# Fitting a nanobody to an archaeal TrmB regulator

The surface this nanobody covers is mostly helical, with a few loop residues alongside. It mixes nonpolar side chains with lysines and other charged groups, and it belongs to a TrmB family transcriptional regulator from Archaea. Every structure here is a model, and every change in binding is predicted, with nothing measured.

The target: MSISDHAKRILRELGLTEYETRAYLSLLEKGATTASQISEHANVPYSKIYEVLNSLERKGWIETKRGRPSRYYPKSPSEALNAVRLRLEDSLKSWEQTVVSELQPLYEKREIREKPDIWILRGEFSILAKLREMLSKAKVELMIAAPTLTKALVEAFTPILISFKGSEVKALLLIGKDVNEQIIEKLNDVAEVRVRDHMFGGGVIVDGKEALLLLGEEKPTLVIWSDHMGLVKFAKDYFQYLWDSSEII

The starting nanobody: QVQLVESGGGLVQAGGSLRLSCTASGYTSDLFLMAWYRQAPGKERELVAAILRDGGTNYADSVKGRFTISRDNTKNTVSLQMDSLKPEDTAVYYCNAESVTDEDITLNEFWGQGTQVTVSS

Predicted structure:
């Protein structure tokens, strides 16, 4: 088996030390064996080999059968990668909890007076990220106007609207007539849906407190986020106008 | 054309933990959402947790902080780690997956057969 320098580098990036990489590769090439043989074949100092093997076992790359002498078995790369994935996920959650608990209050202390009332958003990823954040915060009412539904919008709206079923959040969804009836029926299970022909743009209004507006019928559109109560009230009044003149399905 | 297989259900005492797993097979390339729902006797099926292809998560209020959903997009596997279980968590848990068809924007839902979770006091 020819092992590329790239594969060895990736094993190091996955968290193995140089000695651990040598030991694991030796086990893959030579098969299960004893610590002294691994030390010899992998060129790992004997004074370090037990520490290395114990670390590999803890990291999920090998398995040990105790005996006189103990024998060490490599786990398959796919099994080892699953163990790495789980450890990384656990670490990220722990780090995130610490970071949020200690640093979020500092951010919120500053944010009260430095937050702009109106942001212009650019880039599809940024717009979708903001949309997701807004939708997840809804406590009372959600108003959505979408003249067209794209795959990205359906993927963004559906999971959150489903989570509101049975909650106190009232979701109003206003969409264009070109939308597939099958998806309208699905959305009616989780929101009050109405349909109309002409809208000059789209948007989302959350709890009457913040709005994201996609202005213009053609691409690229102007995308504005605001929590300014005057702008939000104007957007809400316009949504209500469109809603009142739309068709119920 | 997509099949979902759940595993990991069972009986556990209050305060205990279980890990549910669900694997999607078939034409899985368009799955944007995988989720766990539950249905207790005499109640409607309700969302427990959902996870998007990009890792975004959503949880029912009743399970926040106790349950963790995770997803392996390479294998189309979703897992639900359930900690600090309470008797009210007793239900049949269903795996759900969804896709959206590009051409006509059609929402497709797929459901597993369900796995029983029972939490004793």
């Amino acid at each position: 088996m020819s092992i590329s320098d790239h594969a060895k580098r990736i094993l190091r990036e996955l968290g193995l030390t140089e000695y651990e990489t040598r030991a694991y590769l030796s086990l893959l090439e030579k098969g299960a064996t004893t610590a002294s043989q691994i030390s010899e074949h992998a060129n790992v100092p004997y004074s370090k080999i037990y520490e290395v093997l114990n670390s590999l076992e803890r990291k999920g790359w090998i398995e040990t059968k105790r005996g006189r002498p103990s024998r060490y078995y490599p786990k398959s790369p796919s099994e080892a990668l699953n163990a790495v994935r789980l450890r990384l996920e656990d670490s990220l959650k722990s780090w995130e909890q610490t970071v949020v608990s200690e640093l979020q209050p500092l951010y919120e202390k500053r944010e009260i007076r430095e937050k702009p009332d109106i942001w212009i958003l650019r880039g599809e990823f940024s717009i979708l990220a903001k949309l997701r954040e807004m939708l997840s915060k809804a406590k009372v009412e959600l108003m959505i106007a979408a003249p067209t539904l794209t795959k990205a919008l359906v993927e963004a709206f559906t999971p959150i609207l489903i989570s509101f079923k049975g909650s106190e959040v009232k979701a109003l969804l206003l969409i264009g007539k070109d939308v597939n009836e099958q998806i309208i029926e699905k959305l009616n299970d989780v929101a009050e849906v109405r349909v109309r022909d002409h809208m000059f743009g789209g948007g989302v209004i959350v709890d009457g407190k913040e709005a994201l507006l996609l202005l213009g019928e053609e691409k690229p559109t102007l995308v504005i986020w605001s929590d300014h109560m005057g702008l939000v009230k104007f957007a809400k009044d316009y949504f209500q106008y469109l809603w009142d003149s739309s068709e119920i399905i | 054309q997509v099949q979902l297989v759940e595993s990991g259900g069972g009986l556990v005492q209050a305060g205990g933990s279980l890990r549910l797993s669900c694997t999607a097979s078939g034409y899985t390339s368009d799955l944007f959402l995988m989720a766990w729902y539950r249905q207790a006797p005499g109640k409607e099926r309700e969302l427990v947790a959902a996870i998007l292809r990009d890792g975004g998560t959503n949880y029912a209020d009743s399970v926040k902080g106790r349950f963790t959903i995770s997803r392996d997009n390479t294998k189309n596997t979703v897992s639900l780690q359930m900690d600090s279980l309470k008797p009210e968590d007793t239900a049949v848990y269903y795996c759900n997956a969804e896709s959206v068809t590009d051409e006509d924007i059609t929402l497709n839902e797929f459901w597993g057969q369900g796995t029983q979770v029972t939490v004793s006091s």

Residues are numbered sequentially along each chain, without an antibody numbering scheme. The binder's CDR1 and CDR2 loops meet the target around Pro159, CDR3 reaches from target Lys151 to Lys186, and framework Asp72 pairs with target Arg85. Each mutant is compared with the parent, meaning the best design so far.

## Around Pro159 and the CDR3 loop

Leu52Thr is predicted to leave binding about the same. Binder Leu52, in CDR2, rests against target Pro159, and the smaller threonine keeps that contact. Elsewhere, the hydrogen bond from binder Thr106 to target Asn180 disappears without an evident net cost. The parent keeps leucine.

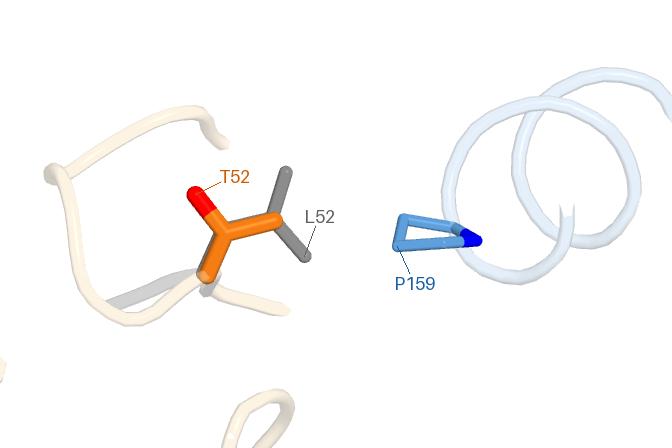
Leu52Thr beside target Pro159, with the old binder laid onto the new pose, the old side chain gray, the new one orange and target residues blue. Each close-up shows one of several predicted models, with close polar atoms joined by dashes; a bond that most other predictions lack is treated as absent in the text.

Ile105Leu is predicted to impair binding. In CDR3, the isoleucine lies against target Thr150 and Lys151. Leucine is just as large and greasy but branches farther from the backbone, so shape may matter here. That is an inference, since the mutant has no reliable pose to inspect.

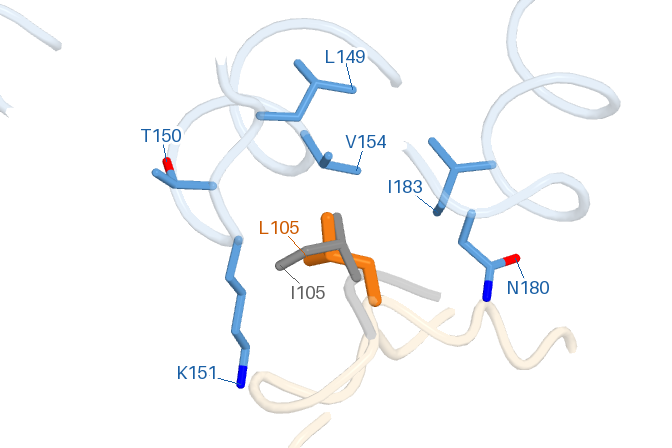
Ile105Leu with target Leu149, Thr150, Lys151, Val154, Asn180 and Ile183.

For Leu52Phe, the predicted effect is negative. The contact with target Pro159 survives a smaller residue, but with an aromatic ring the model cannot place the binder with confidence. Room at position 52 may be limited.

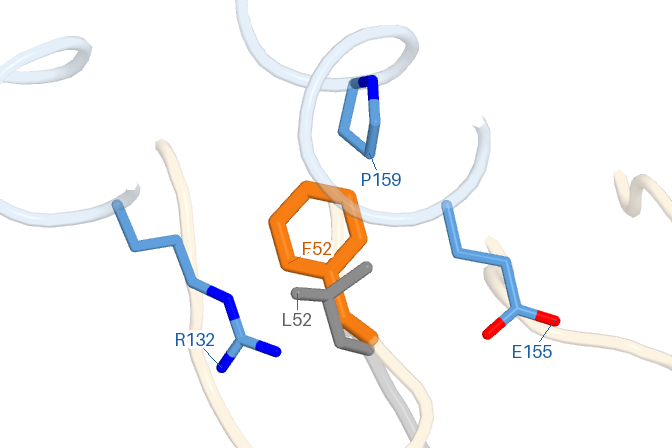
Leu52Phe laid onto the parent's pose, near target Arg132, Glu155 and Pro159.

Thr106Asn is predicted to bind far worse. This CDR3 threonine hydrogen-bonds to target Asn180 and leans against Gln182, while the mutant's position is uncertain. Asparagine can also form hydrogen bonds, and Leu52Thr sheds this one harmlessly, so threonine's compact, branched shape may be the greater loss.

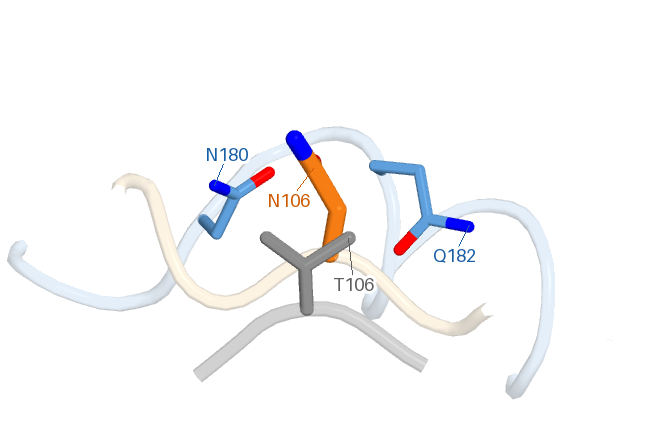
Thr106Asn laid onto the parent's pose, with target Asn180 and Gln182.

Asn58Ala is computed to be strongly unfavorable. Binder Asn58, in CDR2, only grazes target Ser163, and the alanine mutant yields no dependable complex. So faint a contact does not explain so large a drop.

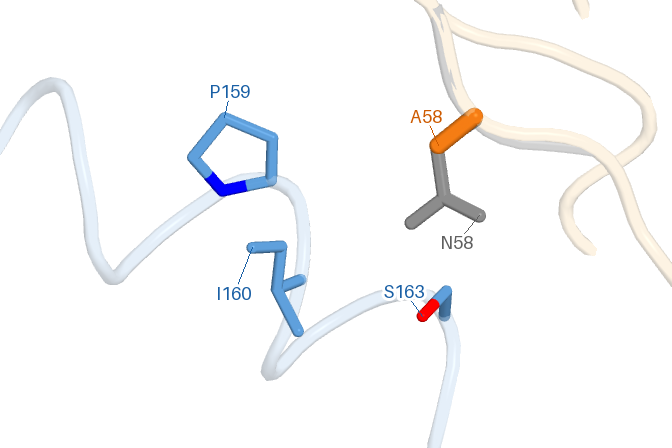
Asn58Ala laid onto the parent's pose, near target Pro159, Ile160 and Ser163.

## The helical face from Lys151 to Ser163

Phe32Tyr is inferior by the score. The CDR1 phenylalanine covers target Glu155 and Pro159. Tyrosine keeps the ring and adds a hydroxyl, which may lack room or a partner, though the modelled pose is too doubtful to tell.

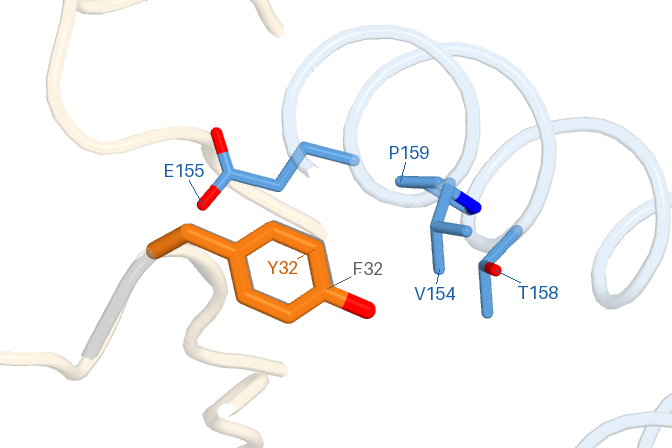
Phe32Tyr laid onto the parent's pose, with target Val154, Glu155, Thr158 and Pro159.

Val100Leu is predicted to impair binding severely. The CDR3 valine nestles against target Lys151 and Val154. With leucine there is no trustworthy arrangement, which suggests a snug site where even one extra carbon is hard to fit.

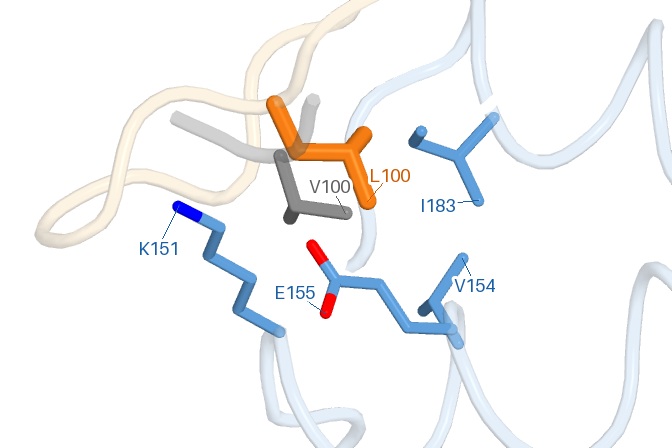
Val100Leu among target Lys151, Val154, Glu155 and Ile183.

The predicted effect of Arg53Lys + Leu107Met is strongly negative. Binder Arg53, in CDR2, just brushes target Glu155. Leu107, in CDR3, sits against target Ile183 and Lys186 and hydrogen-bonds through its backbone to Gln182. Lysine keeps the charge and methionine stays nonpolar, but both change shape. The pose becomes uncertain, and neither swap can be singled out.

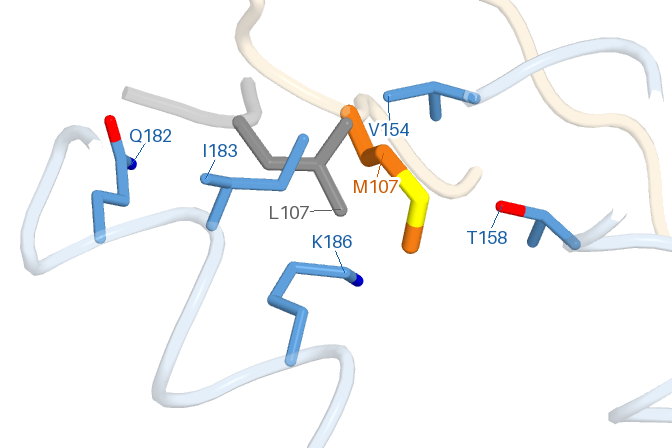
The Leu107Met swap with target Val154, Thr158, Gln182, Ile183 and Lys186.

Asp30Glu + Asn58Ser is predicted to bind worse. In the parent, CDR1 Asp30 forms a salt bridge with target Lys151, and Asn58 is at the fringe near Ser163. The mutant lengthens the acid, shortens the polar side chain and gives no clear pose. Either could be responsible, although both mutants lacking Asn58 fare poorly.

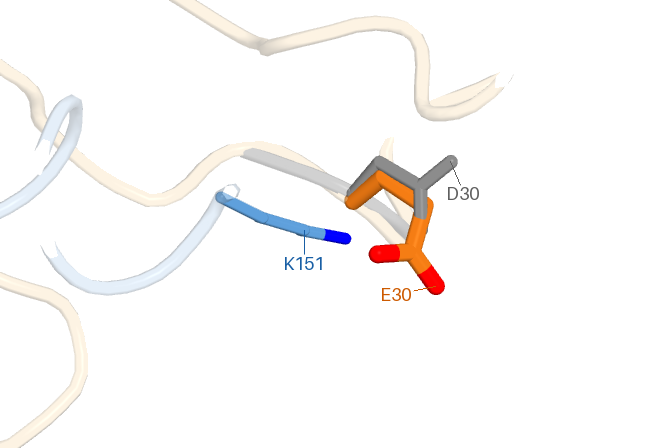
The Asp30Glu swap laid onto the parent's pose, beside target Lys151.

Phe32Asp is far inferior by the score. It removes the ring lying across target Glu155 and Pro159 and would put a negative charge near that glutamate. Lost packing and repulsion are both plausible, with no firm model to separate them.

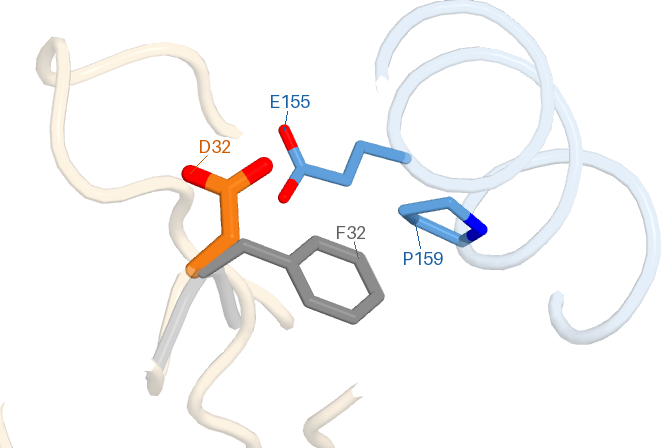
Phe32Asp laid onto the parent's pose, with target Glu155 and Pro159.

Leu33Asn + Glu98Asp is computed to be highly unfavorable. CDR1 Leu33 has no consistent contact with the target, and CDR3 Glu98 only skims Thr158 and Ile162. These contacts say little about why the mutant cannot be placed reliably. Either swap might disturb the binder's own loops.

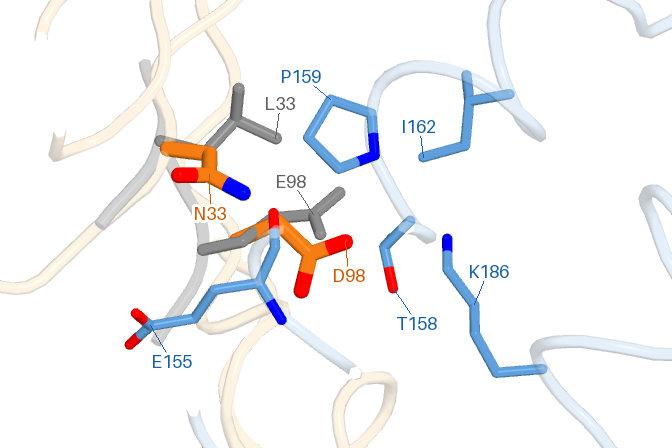
Leu33Asn + Glu98Asp laid onto the parent's pose, near target Glu155, Thr158, Pro159, Ile162 and Lys186.

Phe32Ser is predicted to bind much worse, again without a settled pose. Serine is uncharged, so repulsion from target Glu155 cannot explain every loss at this position. More likely, the patch around Pro159 needs a broad nonpolar face, which tyrosine partly preserves and both small residues give up.

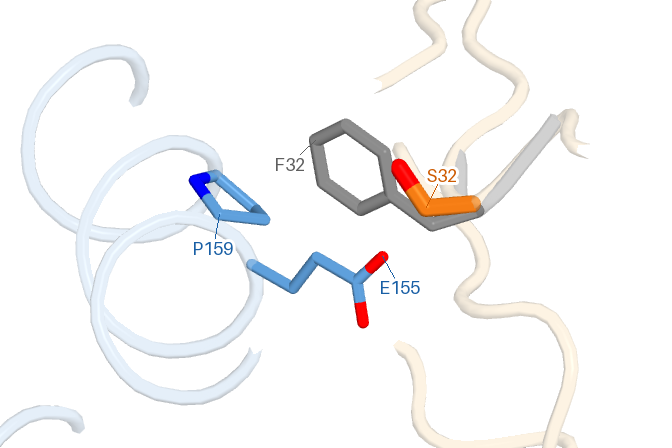
Phe32Ser laid onto the parent's pose, with target Glu155 and Pro159.

## CDR3 along Lys151, Ile162 and Lys186

Asp102Glu is predicted to improve binding. The CDR3 aspartate forms a salt bridge with target Lys151, whereas glutamate lies against that lysine without the bridge. Lysine has a long hydrocarbon stem, and the extra methylene may make better use of it. This mutant becomes the parent.

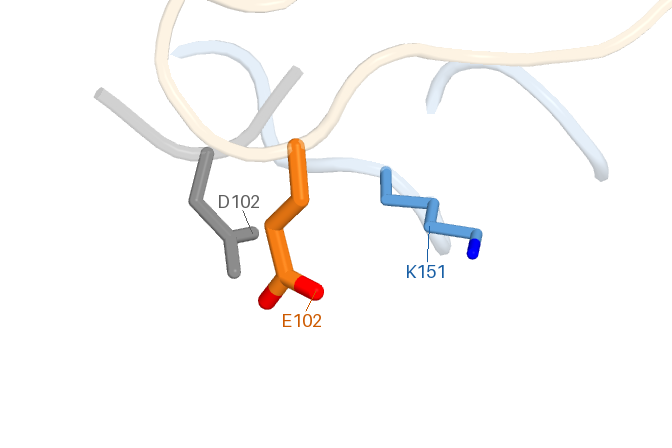
Asp102Glu beside target Lys151.

For Thr28Pro + Glu109Asp, the predicted effect is positive. Neither residue at CDR1 position 28 makes lasting contact with the target, and both acids at CDR3 position 109 form a salt bridge with Lys186. Binder Asp30 also ends up near the like-charged target Glu155, normally a drawback. Proline might stiffen CDR1, or the shorter acid might steady the bridge, but neither swap is tested alone. Both are carried forward.

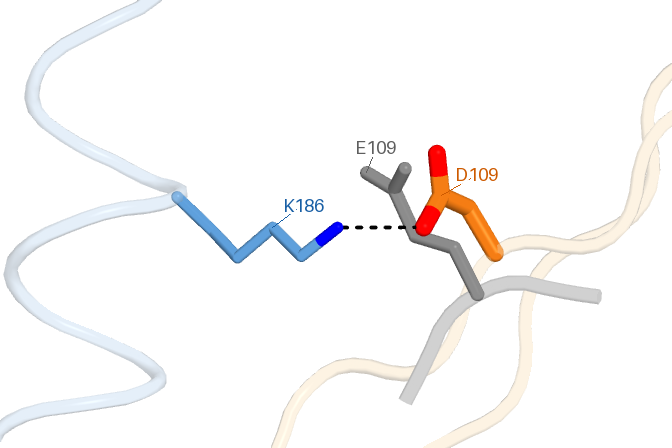
The Glu109Asp swap beside target Lys186.

Glu98Tyr is computed to be favorable. Where the glutamate hardly reaches target Thr158 and Ile162, tyrosine settles against Ile162, and binder Leu33 gains contact with Pro159. An aromatic ring probably suits this nonpolar stretch better than a carboxylate does. Tyr98 joins the parent.

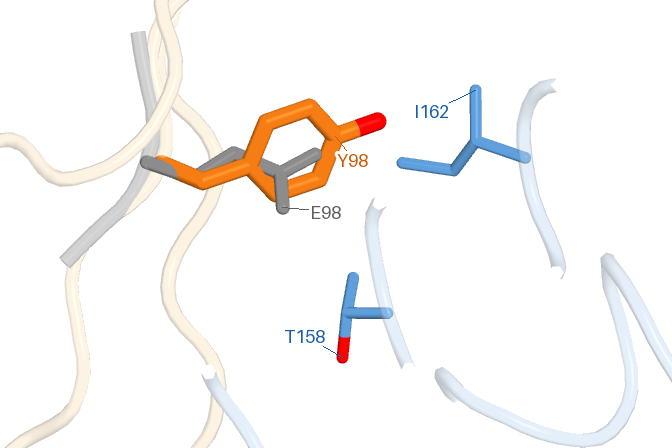
Glu98Tyr with target Thr158 and Ile162.

Val100Asp is predicted to bind far worse. Valine's contacts with target Lys151 and Val154 give way to an unreliable pose. An acid beside a lysine can look attractive, but here it would probably be partly buried against Val154. Taken with Val100Leu, this suggests that the site selects for both small size and nonpolar character.

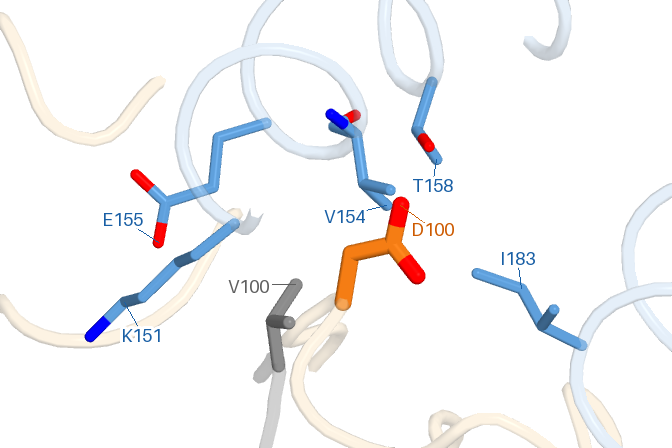
Val100Asp laid onto the parent's pose, among target Lys151, Val154, Glu155, Thr158 and Ile183.

## The whole interface

The best design carries Thr28Pro + Glu98Tyr + Asp102Glu + Glu109Asp. It is predicted to bind far better than the starting nanobody, and its interface is modelled with confidence.

Its sequence: QVQLVESGGGLVQAGGSLRLSCTASGYPSDLFLMAWYRQAPGKERELVAAILRDGGTNYADSVKGRFTISRDNTKNTVSLQMDSLKPEDTAVYYCNAYSVTEEDITLNDFWGQGTQVTVSS

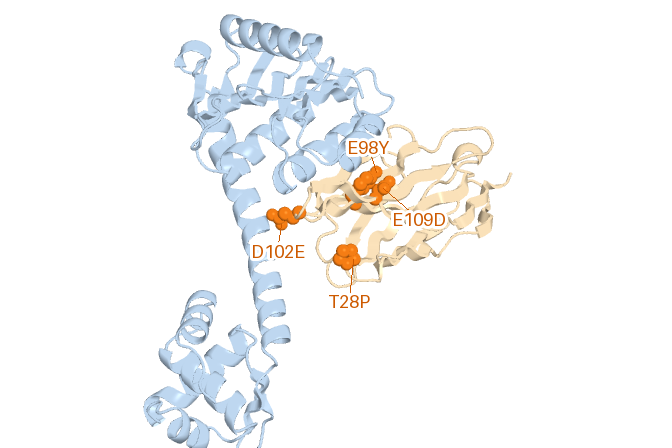
The final complex, with the target pale blue, the binder pale orange and side chains that differ from the start as orange spheres.

The predictions favor a close-fitting nonpolar cover for this target's helices. Binder Phe32 spans target Glu155, Thr158 and Pro159, with Leu33 and Leu52 also meeting the proline and Tyr98 against Ile162. Position 32 does best with phenylalanine, while 52 accepts leucine or threonine. In CDR3, the favored residues are branched: Val100 against target Lys151 and Val154, Ile105 against Leu149 and Thr150, and Thr106 against Asn180 and Gln182. Binder Leu107 meets target Thr158, Ile183 and Lys186 and keeps its backbone hydrogen bond to Gln182.

Complementary charges accompany this packing in the final model. Binder Asp30, Asp54 and Asp109 pair with target Lys151, Arg132 and Lys186, respectively, and binder Arg53 pairs with Glu155. At position 102, glutamate lying along Lys151 is preferred to aspartate bridging to it.

The predictions argue against small or polar replacements at 32, an aromatic ring at 52, extra bulk or a negative charge at 100, and trimming Asn58. They also discourage seemingly mild reshaping at 105 and 106, where similar chemistry does not appear to make up for a different fit.